A leucine near the C-terminal end of bacterioferritin, an iron-storage protein of bacteria, lay at the heart of the target site. It belonged to a mostly helical patch of leucines and alanines, bordered by charged side chains and followed by a loop. The binder was an 83-residue miniprotein with three helices. All structures, and all verdicts on whether a change strengthened, weakened or maintained binding, came from computation rather than measurement.

Target sequence: MTEQNTNEIIATLNELLGVYWAASAQHQAHVKLLSSWGLVGLSADMKARTEDEPETISELSDRLLDLGGRPDIVFPEVHIGTTLREVLDNDMELQRNASEALNEIAERMGRAHDATTRRLIEQILSDEEQHLYWLQSEIELLEKLGEQLYTAARLNPAAN

Starting binder sequence: SNFSEEELNKILDEYYEIAMKYYKEEAKEAEEIKEQKNMLKKILKHLEKLIKAHGIEEKEELKEKAKEVKEKIKEKIEEVEKR

Co-folded model of the target and the binder:
Amino acid sequence: MTEQNTNEIIATLNELLGVYWAASAQHQAHVKLLSSWGLVGLSADMKARTEDEPETISELSDRLLDLGGRPDIVFPEVHIGTTLREVLDNDMELQRNASEALNEIAERMGRAHDATTRRLIEQILSDEEQHLYWLQSEIELLEKLGEQLYTAARLNPAAN
Amino acid sequence: SNFSEEELNKILDEYYEIAMKYYKEEAKEAEEIKEQKNMLKKILKHLEKLIKAHGIEEKEELKEKAKEVKEKIKEKIEEVEKR
Repeated sequence: MTEQNTNEIIATLNELLGVYWAASAQHQAHVKLLSSWGLVGLSADMKARTEDEPETISELSDRLLDLGGRPDIVFPEVHIGTTLREVLDNDMELQRNASEALNEIAERMGRAHDATTRRLIEQILSDEEQHLYWLQSEIELLEKLGEQLYTAARLNPAAN
Repeated sequence: SNFSEEELNKILDEYYEIAMKYYKEEAKEAEEIKEQKNMLKKILKHLEKLIKAHGIEEKEELKEKAKEVKEKIKEKIEEVEKR
């Protein structure tokens, strides 16, 4: 790798760190909003798909430092929904953008001959695609069933 | 606790009606048939979440209806799979 290539990889990893910190904030805010609205089952599913984000941030940080970089993180804006549909749509947009960016970054790492970073990016992309597919399925169900039927299955009423 | 048994009965009917809507839609291409099957399976899985969330299997008046709705949807999934 050239010095210029390494600096570009470091800048990319710093950008990803900012994106992942903001995504984690958005996801955990949505987890709490869904729970506060009584949608406990949906909240639990979202939490399960997003609770690994601190580990992802740690892995990106470790690679950045291994390359001789320093943290230089800028947080992008988070988009907190005010309705069930907005929560899902905002997370869907976030996951779609992340998956597209990770695909492009993995290709760039290959051209830069950084197989170690490419492997990390590809592992992250696989997880993000599973999250994206889950959001697509939930939005499709919400559209096909309607909000009343959809939410009836996602509530966790206090049945004793 | 948030839904009466009458409301749950109506919700079970609505799940069946939506599933039958997707079963009755004609699929002409292999991709369309796969999408029809996948949507029916998703509806069935979501119905199972409803049944669990509301303790429907513990409700004498509802448990047999829920079983019947699930079995009818499963039968239609099998019919689509044979196409």

That leucine, the target's L149, was initially surrounded by I11, E14 and Y15 of the binder's first helix, which continued over the target's L145 and K144. The second helix ran from the target's E140 and L141 to its A152, A153 and R154. Residues numbered above 100 always belong to the target. Each step made changes to the template, meaning the best binder found up to that point.

The first step combined I to L at position 18 with K to V at position 42, and computed binding went down sharply. The binder's I18 had rested on L145, while its K42 lay against L141 and formed a salt bridge with E140. The variant could not be placed reliably on the target and was dropped. Valine has neither the reach nor the charge of lysine, a plausible cause, although the altered branching at position 18 may also have mattered.

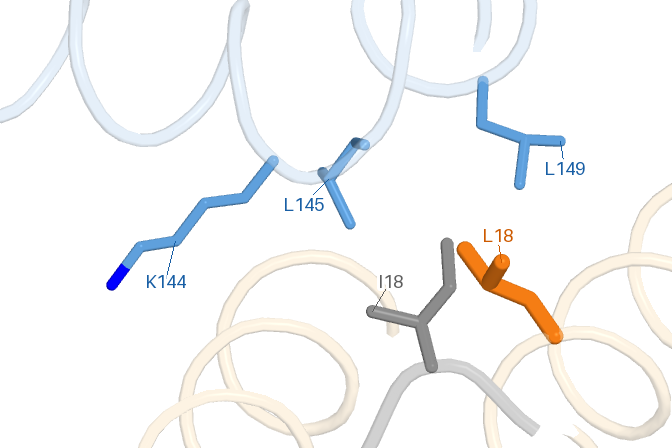
I to L at position 18 beside the target's K144, L145 and L149, with the old side chain gray, the new one orange and target residues blue. Here and below, any dashes link polar atoms that lie close in one sampled model; the discussion ignores those that don't recur across predictions.

The next step, I to L at position 11, Q to P at position 36 and A to S at position 66, was predicted to improve binding. The binder's L11 lay on L149 as isoleucine had, and the other two positions made no lasting contact before or after. Elsewhere in the binder, E26 gained a salt bridge with K144, while Y15 lost its hydrogen bond to the L149 backbone, H46 left L141 and H54 left P157. Leucine may have seated the first helix differently, but no single change could be credited. This variant became the template.

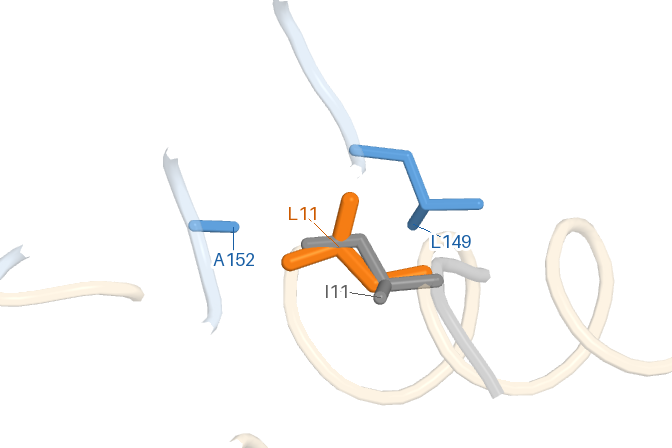
I to L at position 11, with the target's L149 and A152.

Changing I to F at position 18 and A to G at position 53 was predicted to be strongly deleterious. The binder's F18 still met L145, but G53 only grazed N156, against which the alanine had packed. The binder also shifted on the target, and its Y15 came away from L145. A bulkier side chain on one helix and a missing methyl group on the other may have tilted this particular design. The template was kept.

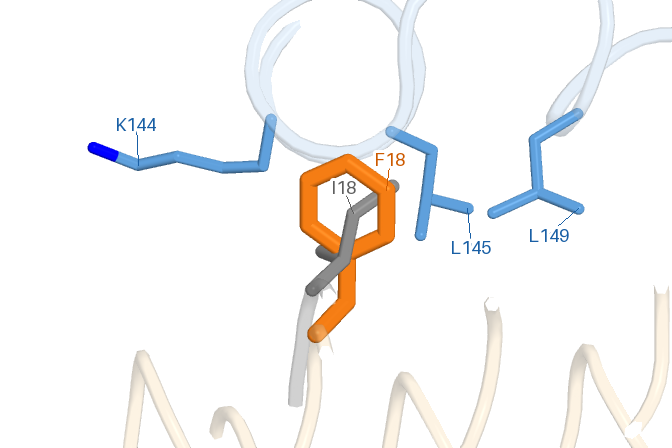
I to F at position 18, near the target's K144, L145 and L149.

With K to L at position 28 and H to S at position 46, computed binding went up. Position 28, in a binder loop, had no persistent contact in either form. The binder's H46 had been wedged among L145, Y150, A153 and R154, whereas S46 made a hydrogen bond to R154, and the binder's K49 now settled on A153. A small hydroxyl side chain may have fitted more comfortably while engaging the arginine, though the loop change could have contributed. Both changes passed into the template.

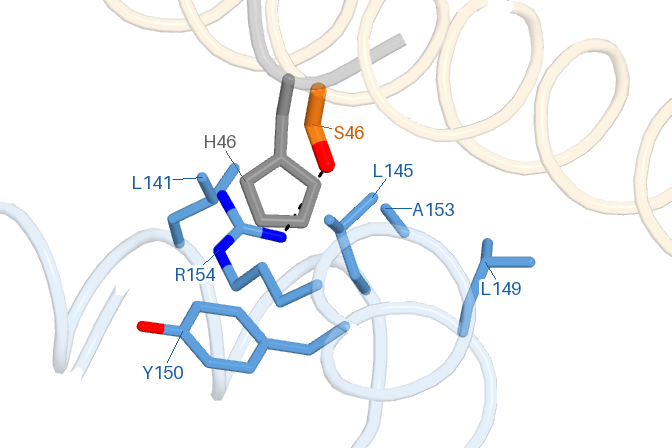
H to S at position 46, among the target's L141, L145, L149, Y150, A153 and R154.

A step comprising I to F at position 18, K to E at position 34 and A to G at position 53 was predicted to impair binding. The binder's F18 reached K144 as well as L145, position 34 made no lasting contact, and G53 brushed only P157, where alanine had also skimmed A153, L155 and N160. Its L11 moved from L149 to A152, its Y15 regained the hydrogen bond to the L149 backbone, and its K49 paired with the target's D45. However, the binder's Y22 and E26 both let go of K144. The gains apparently fell short of the losses, and the template stood.

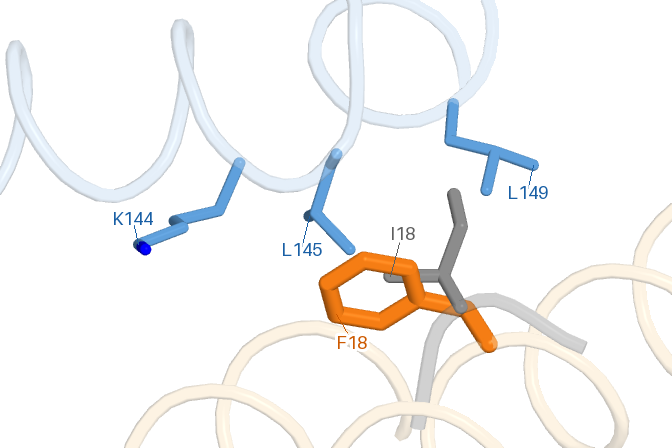
The target's K144, L145 and L149 around the change of I to F at position 18.

S to N at position 1, Y to N at position 22 and E to K at position 26 together sent computed binding far down. The binder's S1 had only brushed L155, but Y22 had lain against K144 and E26 had paired with its charge. No dependable arrangement of the complex emerged. Removing the ring while bringing a positive charge toward the target's lysine probably made this edge unfavorable. None of the changes was retained.

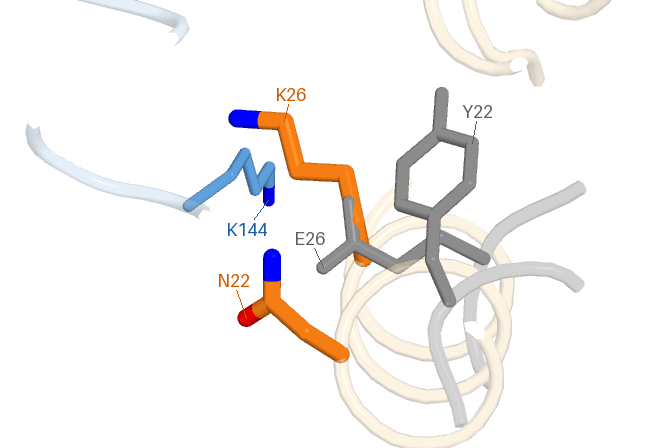
Y to N at position 22 and E to K at position 26 beside the target's K144, with the variant laid onto the template's pose.

Y to F at position 15, A to S at position 53, H to N at position 54 and E to K at position 71 were jointly predicted to be deleterious. The binder's F15 stayed against L145 and L149, position 53 remained marginal, and position 71 remained off the interface. Its H54 had formed a hydrogen bond to the A152 backbone, but N54 scarcely reached that residue, and the salt bridge from its E26 to K144 also disappeared. The shorter asparagine may have been a poor substitute for histidine. The template was unchanged.

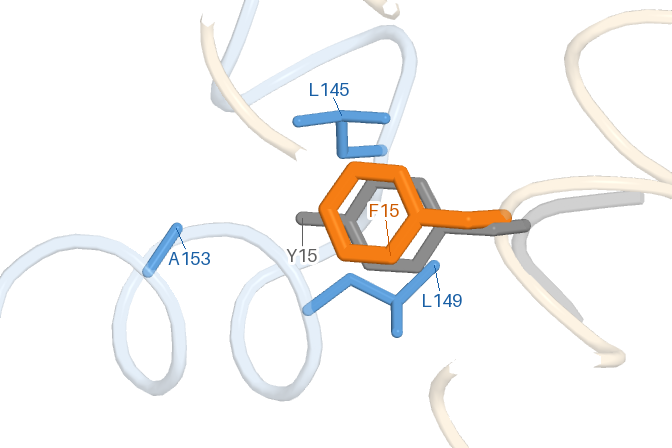
Y to F at position 15, with the target's L145, L149 and A153.

The pairing of I to F at position 18 and A to G at position 53 returned, now on the template carrying S46, and was predicted to impair binding severely. The binder's F18 spread from L145 onto K144 and L149, the G53 backbone formed a hydrogen bond with N156, and M39 gained L141. Against this, its L11 left L149, E26 lost K144, and K42 lost a hydrogen bond to S137. Richer contacts at the changed positions thus came with losses elsewhere, and the variant was set aside.

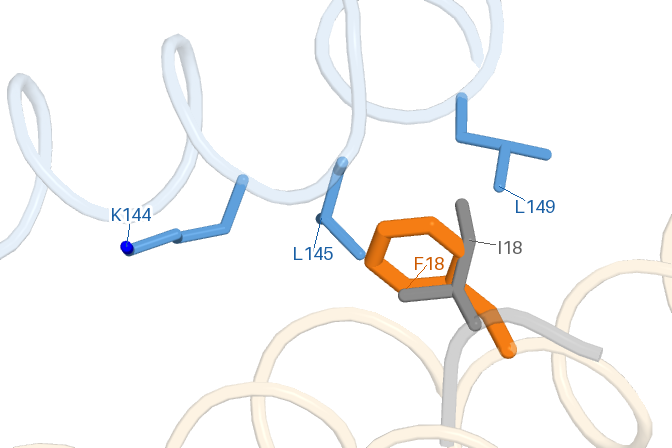
I to F at position 18, shown with K144, L145 and L149 of the target.

After F to L at position 3, S to T at position 4, I to L at position 18 and M to I at position 39, computed binding went down steeply. The binder's F3 had rested on A152, which L3 hardly reached, and position 4 had no lasting contact. Its L18 kept L145, and I39 kept E140 and K144. New polar contacts from the binder's Y22 and K49 came with losses of E14 on L149, E26 on K144 and K42 on S137. Several modest alterations of shape may have added up to a poorer fit, and the template remained.

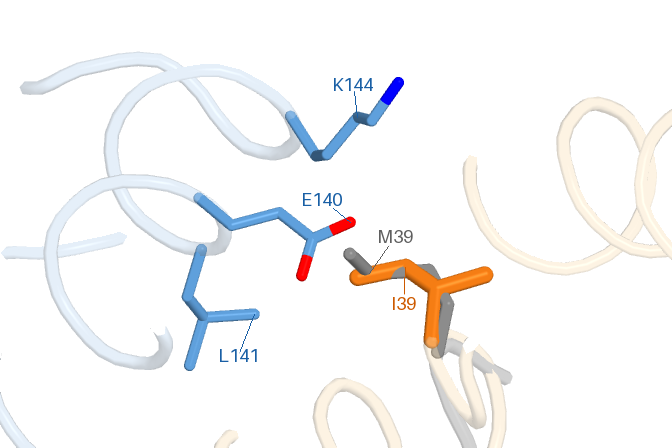
M to I at position 39, beside the target's E140, L141 and K144.

L to E at position 11, S to L at position 46 and A to E at position 53 were predicted to be highly deleterious. The binder's L11 had covered L149, S46 had bonded to R154, and A53 had skimmed the target's loop. The variant found no reliable placement and was discarded. It probably suffered from putting charges near nonpolar surface and a bulky side chain where a hydroxyl had fitted.

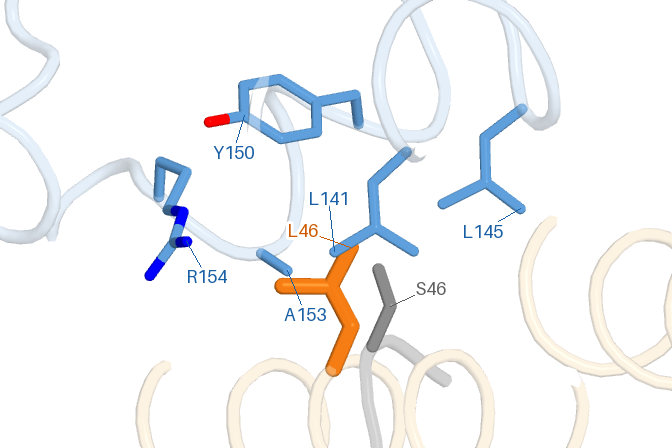
S to L at position 46, among the target's L141, L145, Y150, A153 and R154.

Combining F to W at position 3, E to R at position 14, Y to E at position 22 and H to L at position 54 was predicted to impair binding greatly. These binder positions had engaged A152, L149, K144 and the A152 backbone, respectively. With contacts altered along the whole interface and no trustworthy model of the complex, the damage could not be assigned to any one change. The template stood.

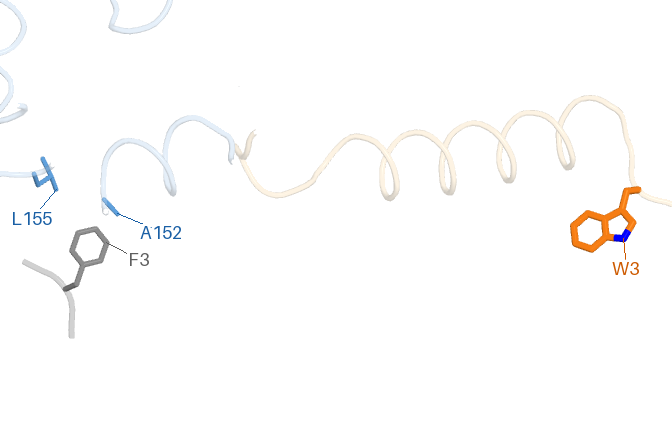
F to W at position 3 near the target's A152 and L155, with the variant laid onto the template's pose.

I to F at position 18, E to D at position 32, K to E at position 34 and A to G at position 53 were together predicted to be beneficial. The binder's F18 lay on K144 and L145, and its G53 backbone bonded to N156. Its N2 gained L155 and a hydrogen bond to N156, L11 moved from L149 to A152, and Y22 and E26 released K144. Positions 32 and 34 made no lasting contact, yet only D32 distinguished this variant from the unsuccessful fifth step. The contacts did not explain how that loop residue acted, though a firmer hold on N156 may have helped. All four changes entered the template.

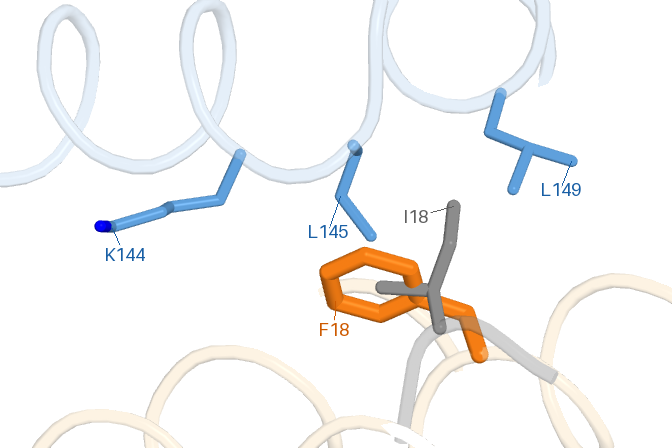
I to F at position 18, alongside the target's K144, L145 and L149.

With N to H at position 2, E to D at positions 14 and 35, and S to N at position 46, computed binding went far down. The binder's H2 kept L155 and bonded to the N156 backbone, D14 kept L149, and D35 withdrew from the like charge of E140. Its N46 retained L141 and R154 and added L145. The binder shifted, however, pulling its K42 off S137 and L141 and its K49 off A153. The larger asparagine may have displaced the second helix, and the variant was dropped.

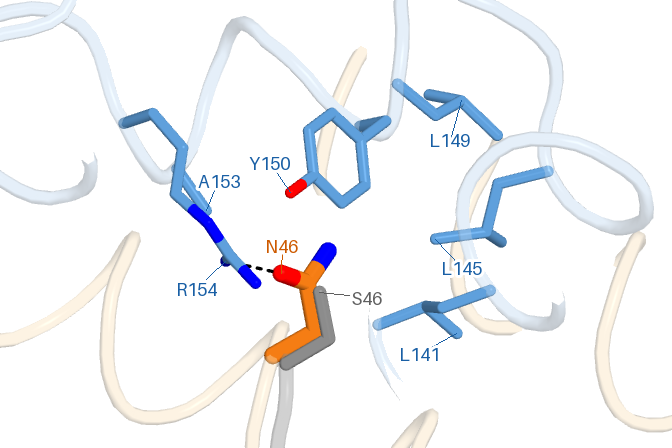
S to N at position 46, with the target's L141, L145, L149, Y150, A153 and R154.

Changing E to V at position 14 and K to H at position 42 was predicted to be strongly deleterious. The binder's E14 had flanked L149, and K42 had lain along S137 and L141 while pairing with E140. No convincing complex resulted, and the template was kept. Histidine, shorter and mostly uncharged, probably could not replace that salt bridge, as with valine in the first step.

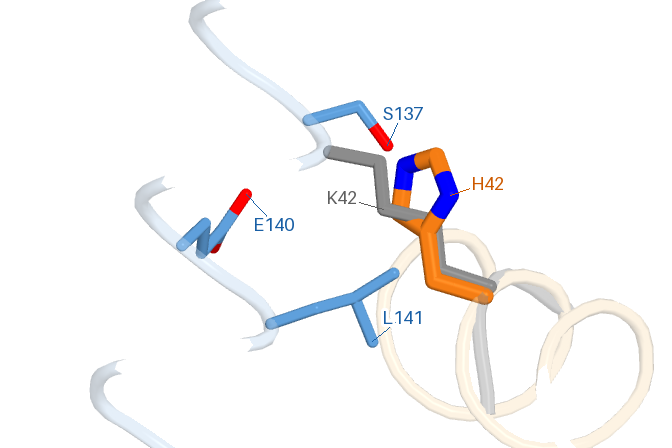
K to H at position 42 near the target's S137, E140 and L141, with the variant laid onto the template's pose.

E to D at position 14, Y to R at position 15 and S to P at position 46 were predicted to impair binding severely. The binder's E14 and Y15 had enclosed L149, the tyrosine also covering L145, while S46 had touched L141 and bonded to R154. The variant had no dependable placement and was set aside. Arginine probably suited the leucine patch poorly, and proline removed the hydroxyl and may have distorted the second helix.

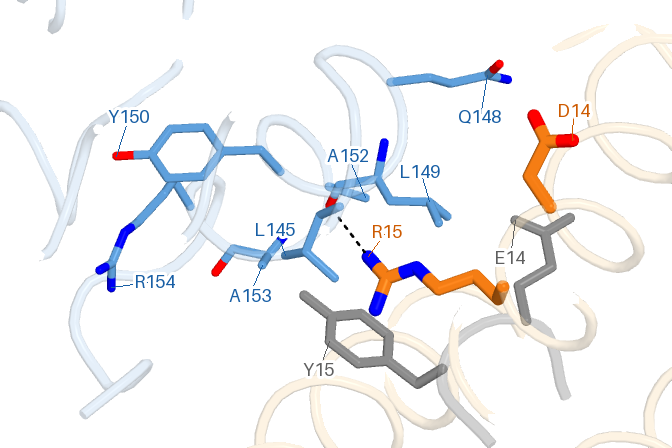
Y to R at position 15 and E to D at position 14, with the target's L145, Q148, L149, Y150, A152, A153 and R154.

The best design came from the twelfth step and was predicted to bind far better than the start, with a confidently modelled interface. It carried the new residues L11, F18, L28, D32, E34, P36, S46, G53 and S66.

Final binder sequence: SNFSEEELNKLLDEYYEFAMKYYKEEALEAEDIEEPKNMLKKILKSLEKLIKGHGIEEKEELKEKSKEVKEKIKEKIEEVEKR

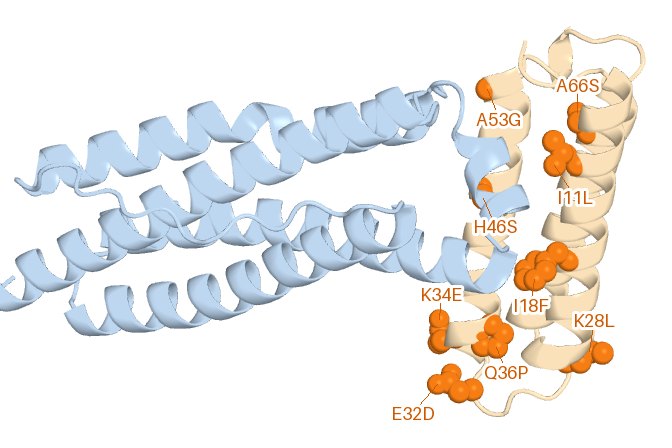
The final complex, with the target pale blue, the binder pale orange and side chains that differ from the start as orange spheres.

The predictions favored nonpolar cover for the target's L145, L149, A152, A153 and L155, supplied by the binder's F3, L11, Y15, F18 and L50, with E14 flanking L149. Around this they favored M39 over L141, a long positive side chain at position 42 for E140, a small hydroxyl at position 46 for R154, and histidine at position 54 for the A152 backbone. The binder's N2 and G53 held N156, and its K49 paired with the target's D45. F18 and G53 were favored only when D32 and E34 accompanied them. Changes always came in groups, so individual preferences remained inferences, but the predictions argued against removing the charge at position 42, placing bulk or proline at position 46, replacing histidine at position 54, and introducing charges at positions 11 and 15 or a lysine opposite K144.